# Substitutions in a minibinder against a pyridoxamine 5'-phosphate oxidase domain protein

The binder covered a surface formed by the target's N-terminal segment and adjoining helix, a nearby loop, and one face of a later helix rich in acidic residues. The target was a pyridoxamine 5'-phosphate oxidase N-terminal domain-containing protein, and the binder was a 64-residue design with two helices joined by a loop.

Target sequence: MGIKLTKSDITFIKQLPIGRLATATEDCEPIVRPVWPVFDGVYVYIASDPDTPKLEQIESNPQVSIVFDDYDPNNWSNIKGVRIQGEAELLWNGEEYRYAHDLLKEKYPEYRTEEGGWKEGDLPIIKITPTFVNRWSSGSSWKK

Starting binder sequence: GSSSLSASAARRLRIAIILAINLGRANANVDDPDEQWTPEEIVEEVLDMLEKLAADDDDDDDDQ

This is the structural model for those sequences.
């Protein structure tokens, strides 16, 4: 059964610099942290430093969730969020890696600097394939 | 021989083509036509991406 990521969802996600990625330990303990994702309409890509716990978690349990939100604490009438659940895998090299790397460098100026940049193979890129989507906004059905 | 397309221009074109393909793929599971990407909208997204990528490459030309 396919994922229903609408044009509105894709546009919303593309505008946001930060997502919150949830992974699970081998014992199913949830862990969440902010990440710098790009979204091309089909896949989410996130660069990660090597040897971090989230990589081990993804390798043992590829089921992940990422949430995107835009809340103004001074204007609650204009809030939005999208949660994508999916399966993660790690890319280290190759054509898809280079594609994702270029998208990340376009979205995040830090990745174009000497300090923040990297060469293919130095860092993994997390690829999330969406399997479920949920969304909410002010004045929507979930605002009960 | 010489190439008709620079390495950086070829890279940008590759990204644009993959993006267009994936936006079209995203339509497959969407029933509401108002929530699908039209061919014109996909072209606009691709051209916007190409402009951004070209501007990023030009920022590397600070050596005067």
């Amino acid at each position: 059964m396919g994922i229903k990521l609408t044009k509105s969802d894709i546009t919303f996600i593309k505008q946001l610099p930060i997502g919150r990625l949830a992974t699970a330990t081998e014992d199913c303990e949830p862990i969440v942290r902010p990440v710098w994702p790009v979204f091309d309409g089909v896949y989410v890509y996130i660069a990660s430093d090597p040897d971090t716990p989230k990589l081990e978690q993804i390798e043992s349990n590829p089921q992940v969730s990422i949430v995107f939100d835009d809340y103004d604490p001074n204007n609650w009438s204009n809030i939005k969020g999208v949660r994508i659940q999916g399966e993660a895998e790690l890319l280290w090299n190759g054509e898809e890696y280079r594609y994702a790397h270029d998208l990340l460098k376009e979205k995040y100026p830090e990745y174009r600097t000497e300090e923040g940049g990297w060469k293919e193979g130095d860092l993994p890129i997390i690829k999330i394939t969406p399997t479920f989507v949920n969304r909410w906004s002010s004045g929507s059905s979930w605002k009960k | 021989g010489s190439s008709s397309l620079s390495a950086s221009a070829a890279r940008r074109l590759r990204i644009a083509i993959i993006l267009a393909i994936n936006l079209g793929r995203a339509n497959a599971n969407v029933d509401d036509p108002d929530e699908q990407w039209t061919p014109e909208e996909i072209v606009e997204e691709v051209l916007d991406m190409l402009e951004k990528l070209a501007a990023d490459d030009d920022d590397d030309d600070d050596d005067q």

All structures and binding changes came from computer prediction, and none was measured. Each mutant was made from and compared with the template, meaning the best design up to that point.

## Leucine 23 to methionine

Compared with the template, the binder carrying leucine 23 to methionine showed a predicted loss of affinity. Leu23, in the binder's first helix, had only grazed target Asp40. The mutant could not be placed reliably on the target, and so faint a contact did not explain why.

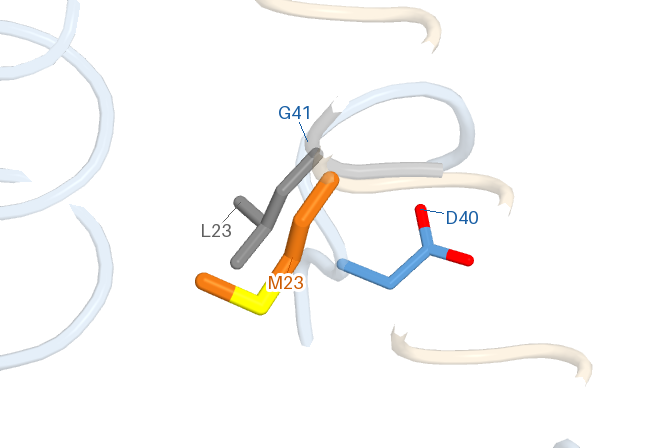
Leucine 23 to methionine near target Asp40 and Gly41, with the old side chain gray, the new one orange and target residues blue. Dashes in these pictures mark polar contacts in a single prediction; the description keeps to bonds found in a majority of the models.

## Leucine 53 to lysine

The computed change in binding for leucine 53 to lysine was a decrease. Leu53, in the second helix, had rested against target Glu106. Lysine could in principle pair with that acid, but the mutant's position was too uncertain to show any such pairing.

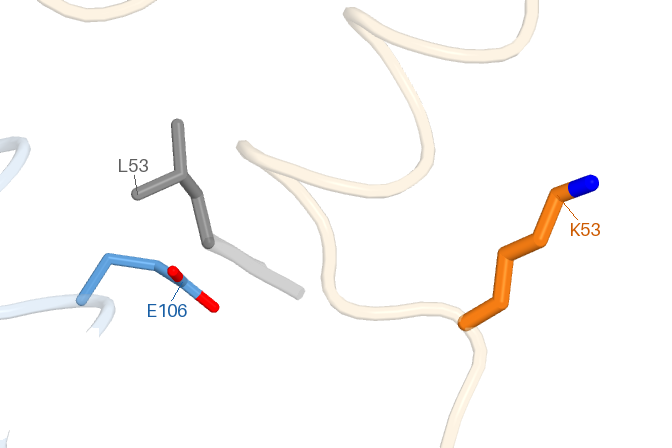
Leucine 53 to lysine beside target Glu106, with the mutant laid onto the template's pose.

## Leucine 23 to arginine

Modelled with the target, the leucine 23 to arginine mutant appeared to be a weaker binder. It put a positive charge where leucine had brushed target Asp40, yet gave no dependable binding arrangement. As with methionine, a longer, more flexible side chain seemed less suitable than leucine.

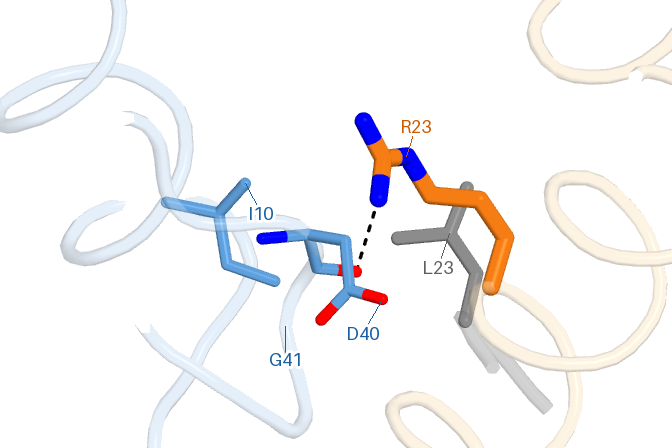
Leucine 23 to arginine with target Ile10, Asp40 and Gly41.

## Arginine 25 to tryptophan

The predicted affinity of the arginine 25 to tryptophan mutant fell behind the template's. Arg25, in the first helix, had lain against target Val42. With tryptophan the docking became uncertain, perhaps because the broad, rigid ring was hard to accommodate.

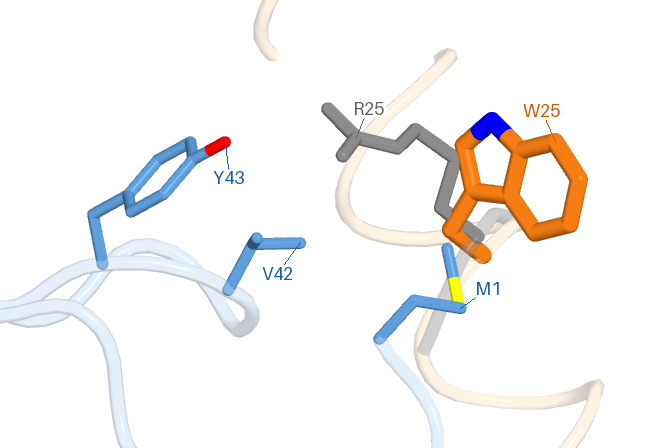
Arginine 25 to tryptophan with target Met1, Val42 and Tyr43.

## Aspartate 31 to isoleucine

Aspartate 31 to isoleucine was predicted to be unfavorable for binding. Asp31, in the binder's loop, had made marginal contact with target Lys4. The substitution removed a negative charge near that lysine, and no trustworthy complex emerged.

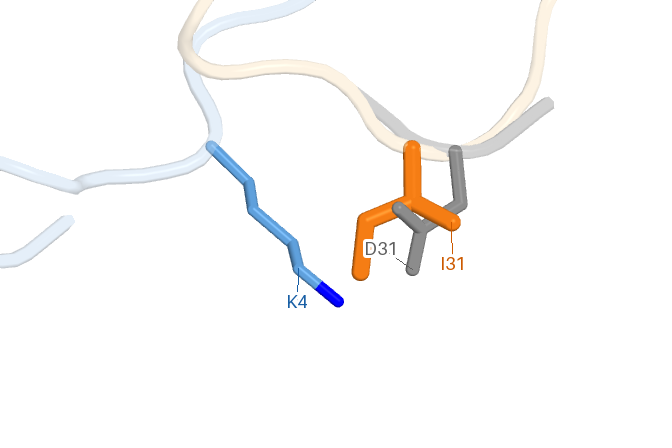
Aspartate 31 to isoleucine beside target Lys4.

## Arginine 14 to phenylalanine

Against the template, the binder with arginine 14 to phenylalanine lost predicted affinity. Arg14, in the first helix, had formed a salt bridge with target Glu95. Phenylalanine could not supply that charge pairing, which may be why the mutant had no well-defined position on the target.

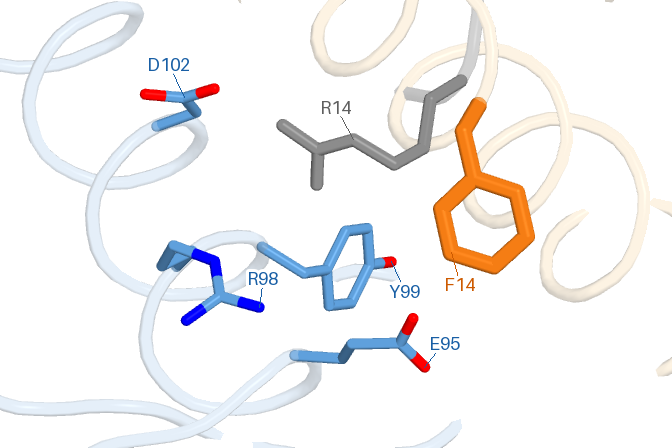
Arginine 14 to phenylalanine with target Glu95, Arg98, Tyr99 and Asp102.

## Aspartate 31 to valine

For aspartate 31 to valine, computed binding went down, and the model was unsure where the binder sat. Both branched hydrophobic replacements had now fared worse than aspartate. Its light contact with target Lys4 explained little, though its charge or its effect on loop shape may have mattered.

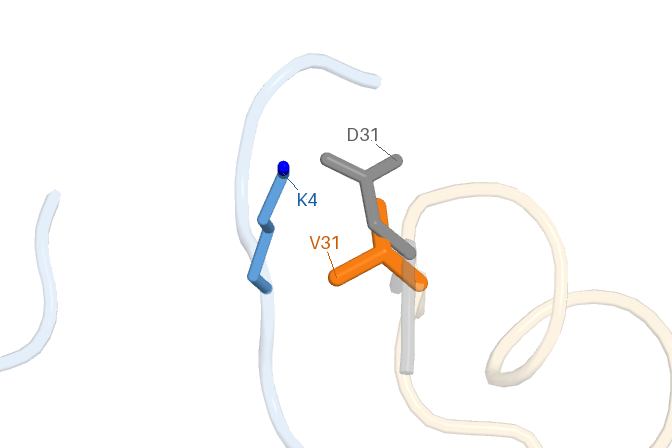
Aspartate 31 to valine beside target Lys4.

## Alanine 26 to isoleucine

The alanine 26 to isoleucine mutant looked like a weaker binder in the model. Ala26, in the first helix, had just reached target Leu5, Ile10 and Gly41. These nonpolar neighbors might have suited isoleucine, but no reliable complex was obtained. Branching so close to the backbone may have fitted poorly.

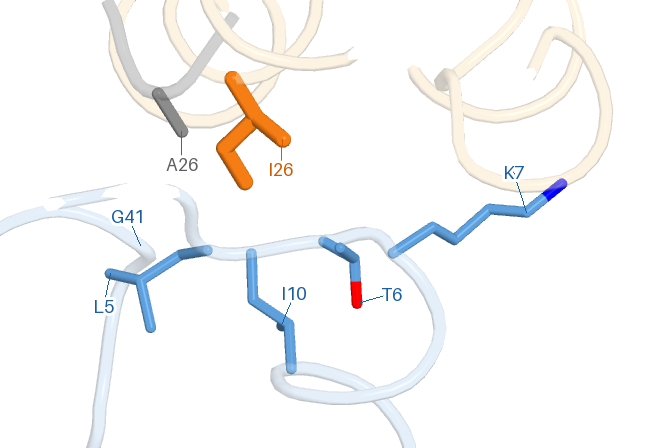
Alanine 26 to isoleucine with target Leu5, Thr6, Lys7, Ile10 and Gly41.

## Asparagine 29 to leucine

In predicted affinity, the asparagine 29 to leucine mutant trailed the template. Asn29, at the end of the first helix, had lain along target Gly2, Ile3 and Lys4 and hydrogen-bonded to the Ile3 backbone. Leucine is similar in size but lacks the amide for such a bond, a possible reason its placement was doubtful.

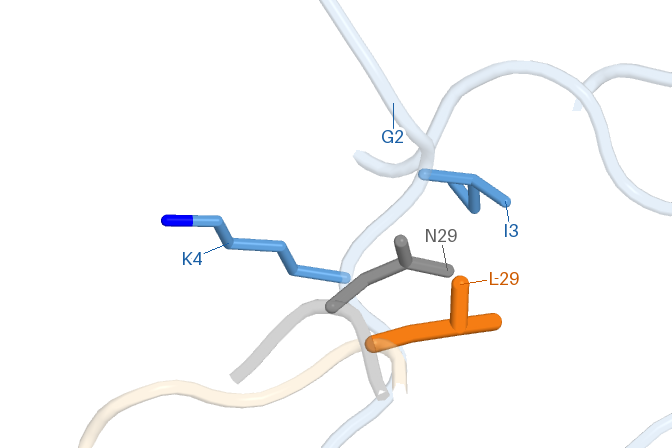
Asparagine 29 to leucine with target Gly2, Ile3 and Lys4.

## Alanine 26 to arginine

The predicted effect of alanine 26 to arginine was favorable for binding. Where alanine had made only glancing contacts, Arg26 packed against target Leu5 and Ile10 and hydrogen-bonded to the backbone of Gly41 and Val42. Its slender stem apparently suited the nonpolar patch while its tip reached polar groups beyond. Although binder Asn29 lost its contacts with target Ile3, this mutant became the template.

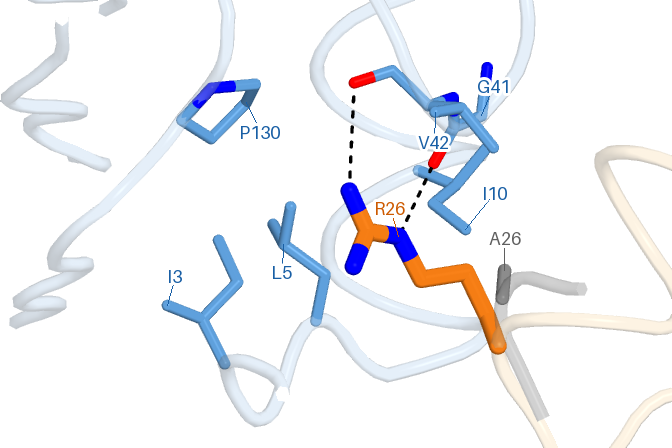
Alanine 26 to arginine with target Ile3, Leu5, Ile10, Gly41, Val42 and Pro130.

## Asparagine 22 to tyrosine

Relative to the new template, the binder carrying asparagine 22 to tyrosine showed a large predicted loss of affinity. Asn22, in the first helix, had hydrogen-bonded to target Asp40 and touched Val42. The mutant could not be docked with confidence, possibly because a stiff ring could not reproduce that polar contact.

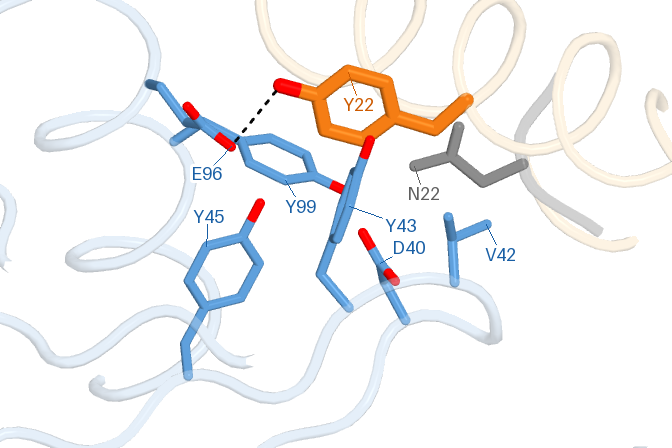
Asparagine 22 to tyrosine with target Asp40, Val42, Tyr43, Tyr45, Glu96 and Tyr99.

## Glutamate 41 to leucine

The computed change for glutamate 41 to leucine was a steep decrease in binding. Binder Glu41, in the second helix, had lain against target Lys7 and formed a salt bridge with it. Leucine offered no counter-charge, and the binding mode became uncertain, suggesting that this pair helped hold the complex in place.

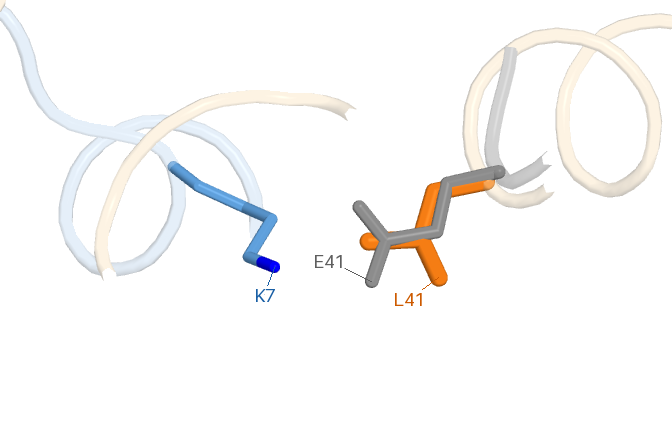
Glutamate 41 to leucine beside target Lys7, with the mutant laid onto the template's pose.

## Asparagine 22 to arginine

In the modelled complex, the asparagine 22 to arginine mutant appeared to be a stronger binder. The hydrogen bond to target Asp40 gave way to a salt bridge. Arg22 also kept the contact with target Val42, lay against Tyr43 and hydrogen-bonded to Tyr45. Unlike tyrosine, it combined flexibility with a charge complementary to Asp40, which probably accounted for the gain. It joined Arg26 in the template.

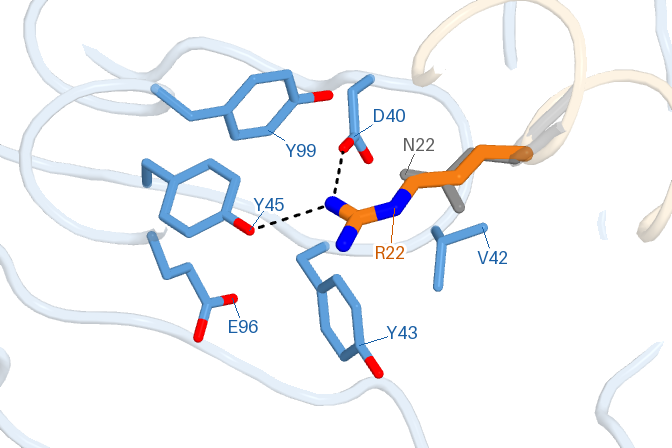
Asparagine 22 to arginine with target Asp40, Val42, Tyr43, Tyr45, Glu96 and Tyr99.

## Arginine 26 to histidine

The predicted affinity of the arginine 26 to histidine mutant came out far behind the template's. His26 still contacted target Leu5 and Ile10, but hydrogen-bonded to the Leu5 backbone instead of that of Gly41 and Val42. Elsewhere, binder Arg22 gained a salt bridge with target Glu96, while binder Leu19 and Val30 lost contact with target Asp40 and Thr6, respectively. Histidine seemed too short to reproduce arginine's bonds to the loop, and the new contacts did not compensate.

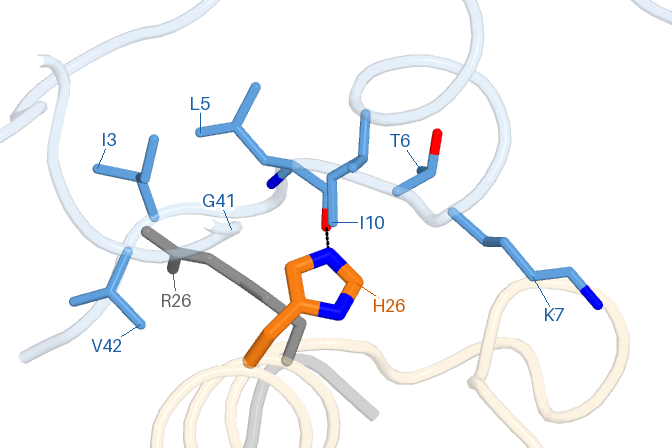
Arginine 26 to histidine with target Ile3, Leu5, Thr6, Lys7, Ile10, Gly41 and Val42.

## Arginine 25 to glutamate and aspartate 56 to valine

Together, arginine 25 to glutamate and aspartate 56 to valine were predicted to favor binding. Arg25 no longer had a consistent target contact in this template, and Glu25 only skimmed target Val42. Asp56, in the second helix, had formed a salt bridge with target Arg112 but sat close to the like charge of Glu106. Val56 packed against both.

Relief of that repulsion may have outweighed the lost salt bridge, but neither substitution was tested alone, so neither could be credited. Both were carried into the template.

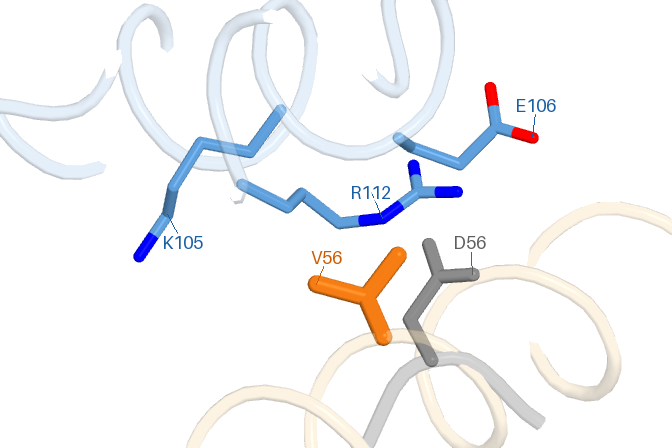
Aspartate 56 to valine with target Lys105, Glu106 and Arg112.

## Isoleucine 15 to threonine and aspartate 63 to glutamine

The binder carrying isoleucine 15 to threonine and aspartate 63 to glutamine showed much lower predicted affinity than the template. Ile15, in the first helix, had rested on target Tyr99 and Asp102, whereas Thr15 kept only Tyr99. Position 63, in the binder's tail, had no lasting target contact before or after. Binder Glu45 gained a salt bridge with target Lys14. The lost packing was a plausible cause, though this mutant could not separate the substitutions.

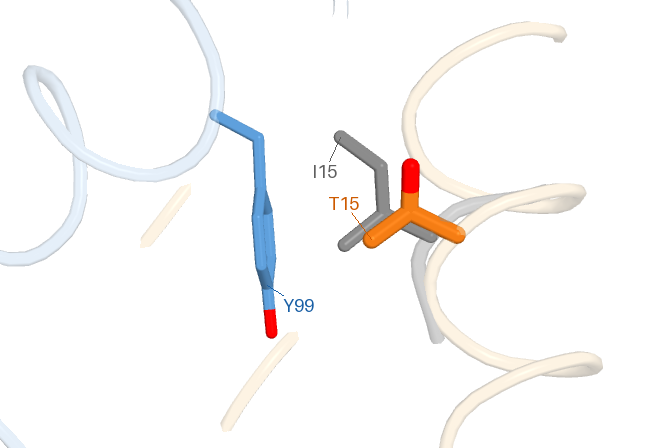
Isoleucine 15 to threonine beside target Tyr99, with the template laid onto the mutant's pose.

## Isoleucine 15 to threonine

For isoleucine 15 to threonine alone, computed binding dropped sharply. Here Thr15 touched both target Tyr99 and Asp102 and even hydrogen-bonded to Asp102. However, binder Arg11 came close to the like charge of target Lys105, Arg26 lost its bond to the target's Val42 backbone, and Leu53 left target Glu106.

This substitution was thus enough for a large predicted loss. Both threonine mutants suggested that the site needed isoleucine's hydrophobic bulk more than a hydrogen bond.

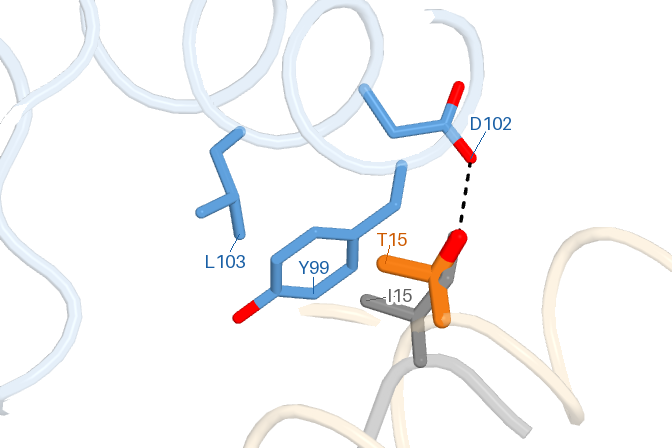
Isoleucine 15 to threonine with target Tyr99, Asp102 and Leu103.

## Leucine 19 to tyrosine and arginine 26 to alanine

The mutant combining leucine 19 to tyrosine and arginine 26 to alanine was modelled as a weaker binder. Tyr19, in the first helix, lay against target Asp40 as leucine had. Ala26 touched only target Gly41, giving up arginine's backbone hydrogen bonds and its packing with Leu5 and Ile10. The loss agreed with the earlier advantage of arginine over alanine, but the tyrosine's share remained unknown.

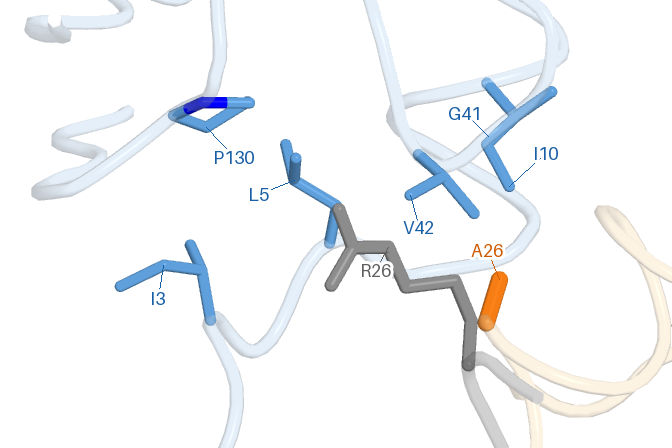
Arginine 26 to alanine with target Ile3, Leu5, Ile10, Gly41, Val42 and Pro130.

## The final design and the target's preferences

The best design carried asparagine 22 to arginine, arginine 25 to glutamate, alanine 26 to arginine and aspartate 56 to valine. Its interface was modelled with confidence, and its predicted binding was far better than that of the starting design.

Final binder sequence: GSSSLSASAARRLRIAIILAIRLGERNANVDDPDEQWTPEEIVEEVLDMLEKLAAVDDDDDDDQ

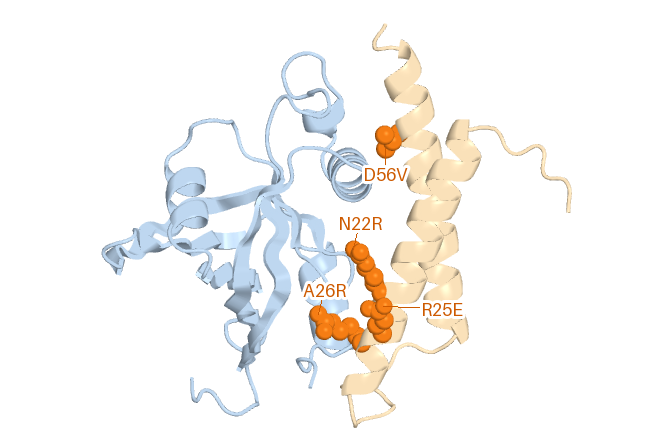
The whole final complex, with the target pale blue, the binder pale orange and the side chains that differ from the start as orange spheres.

The predictions favored long, flexible, positively charged side chains at binder positions 22 and 26. Arg22 paired with target Asp40 and reached Tyr43 and Tyr45, while Arg26 crossed target Leu5 and Ile10 to bond with the backbone of Gly41 and Val42. They also favored hydrophobic bulk at position 15 against target Tyr99, an acid at 41 opposite target Lys7, and a polar amide at 29 beside the target's N-terminus. Valine at 56, between target Glu106 and Arg112, was supported only in combination with glutamate at 25.

Other contacts were present but untested. Binder Arg11 paired with target Asp102, and in the binder's loop Glu35 hydrogen-bonded to target Thr6 and Ser8 while Trp37 lay against Lys7 and Ile10.

The predictions argued against aromatic rings at binder positions 14, 22, 25 and 26, isoleucine at 26, threonine at 15, and hydrophobic replacements for Asn29, Asp31 or Glu41. Nor was a nearby target acid sufficient reason to add a positive charge, since leucine was preferred to arginine at 23 and to lysine at 53.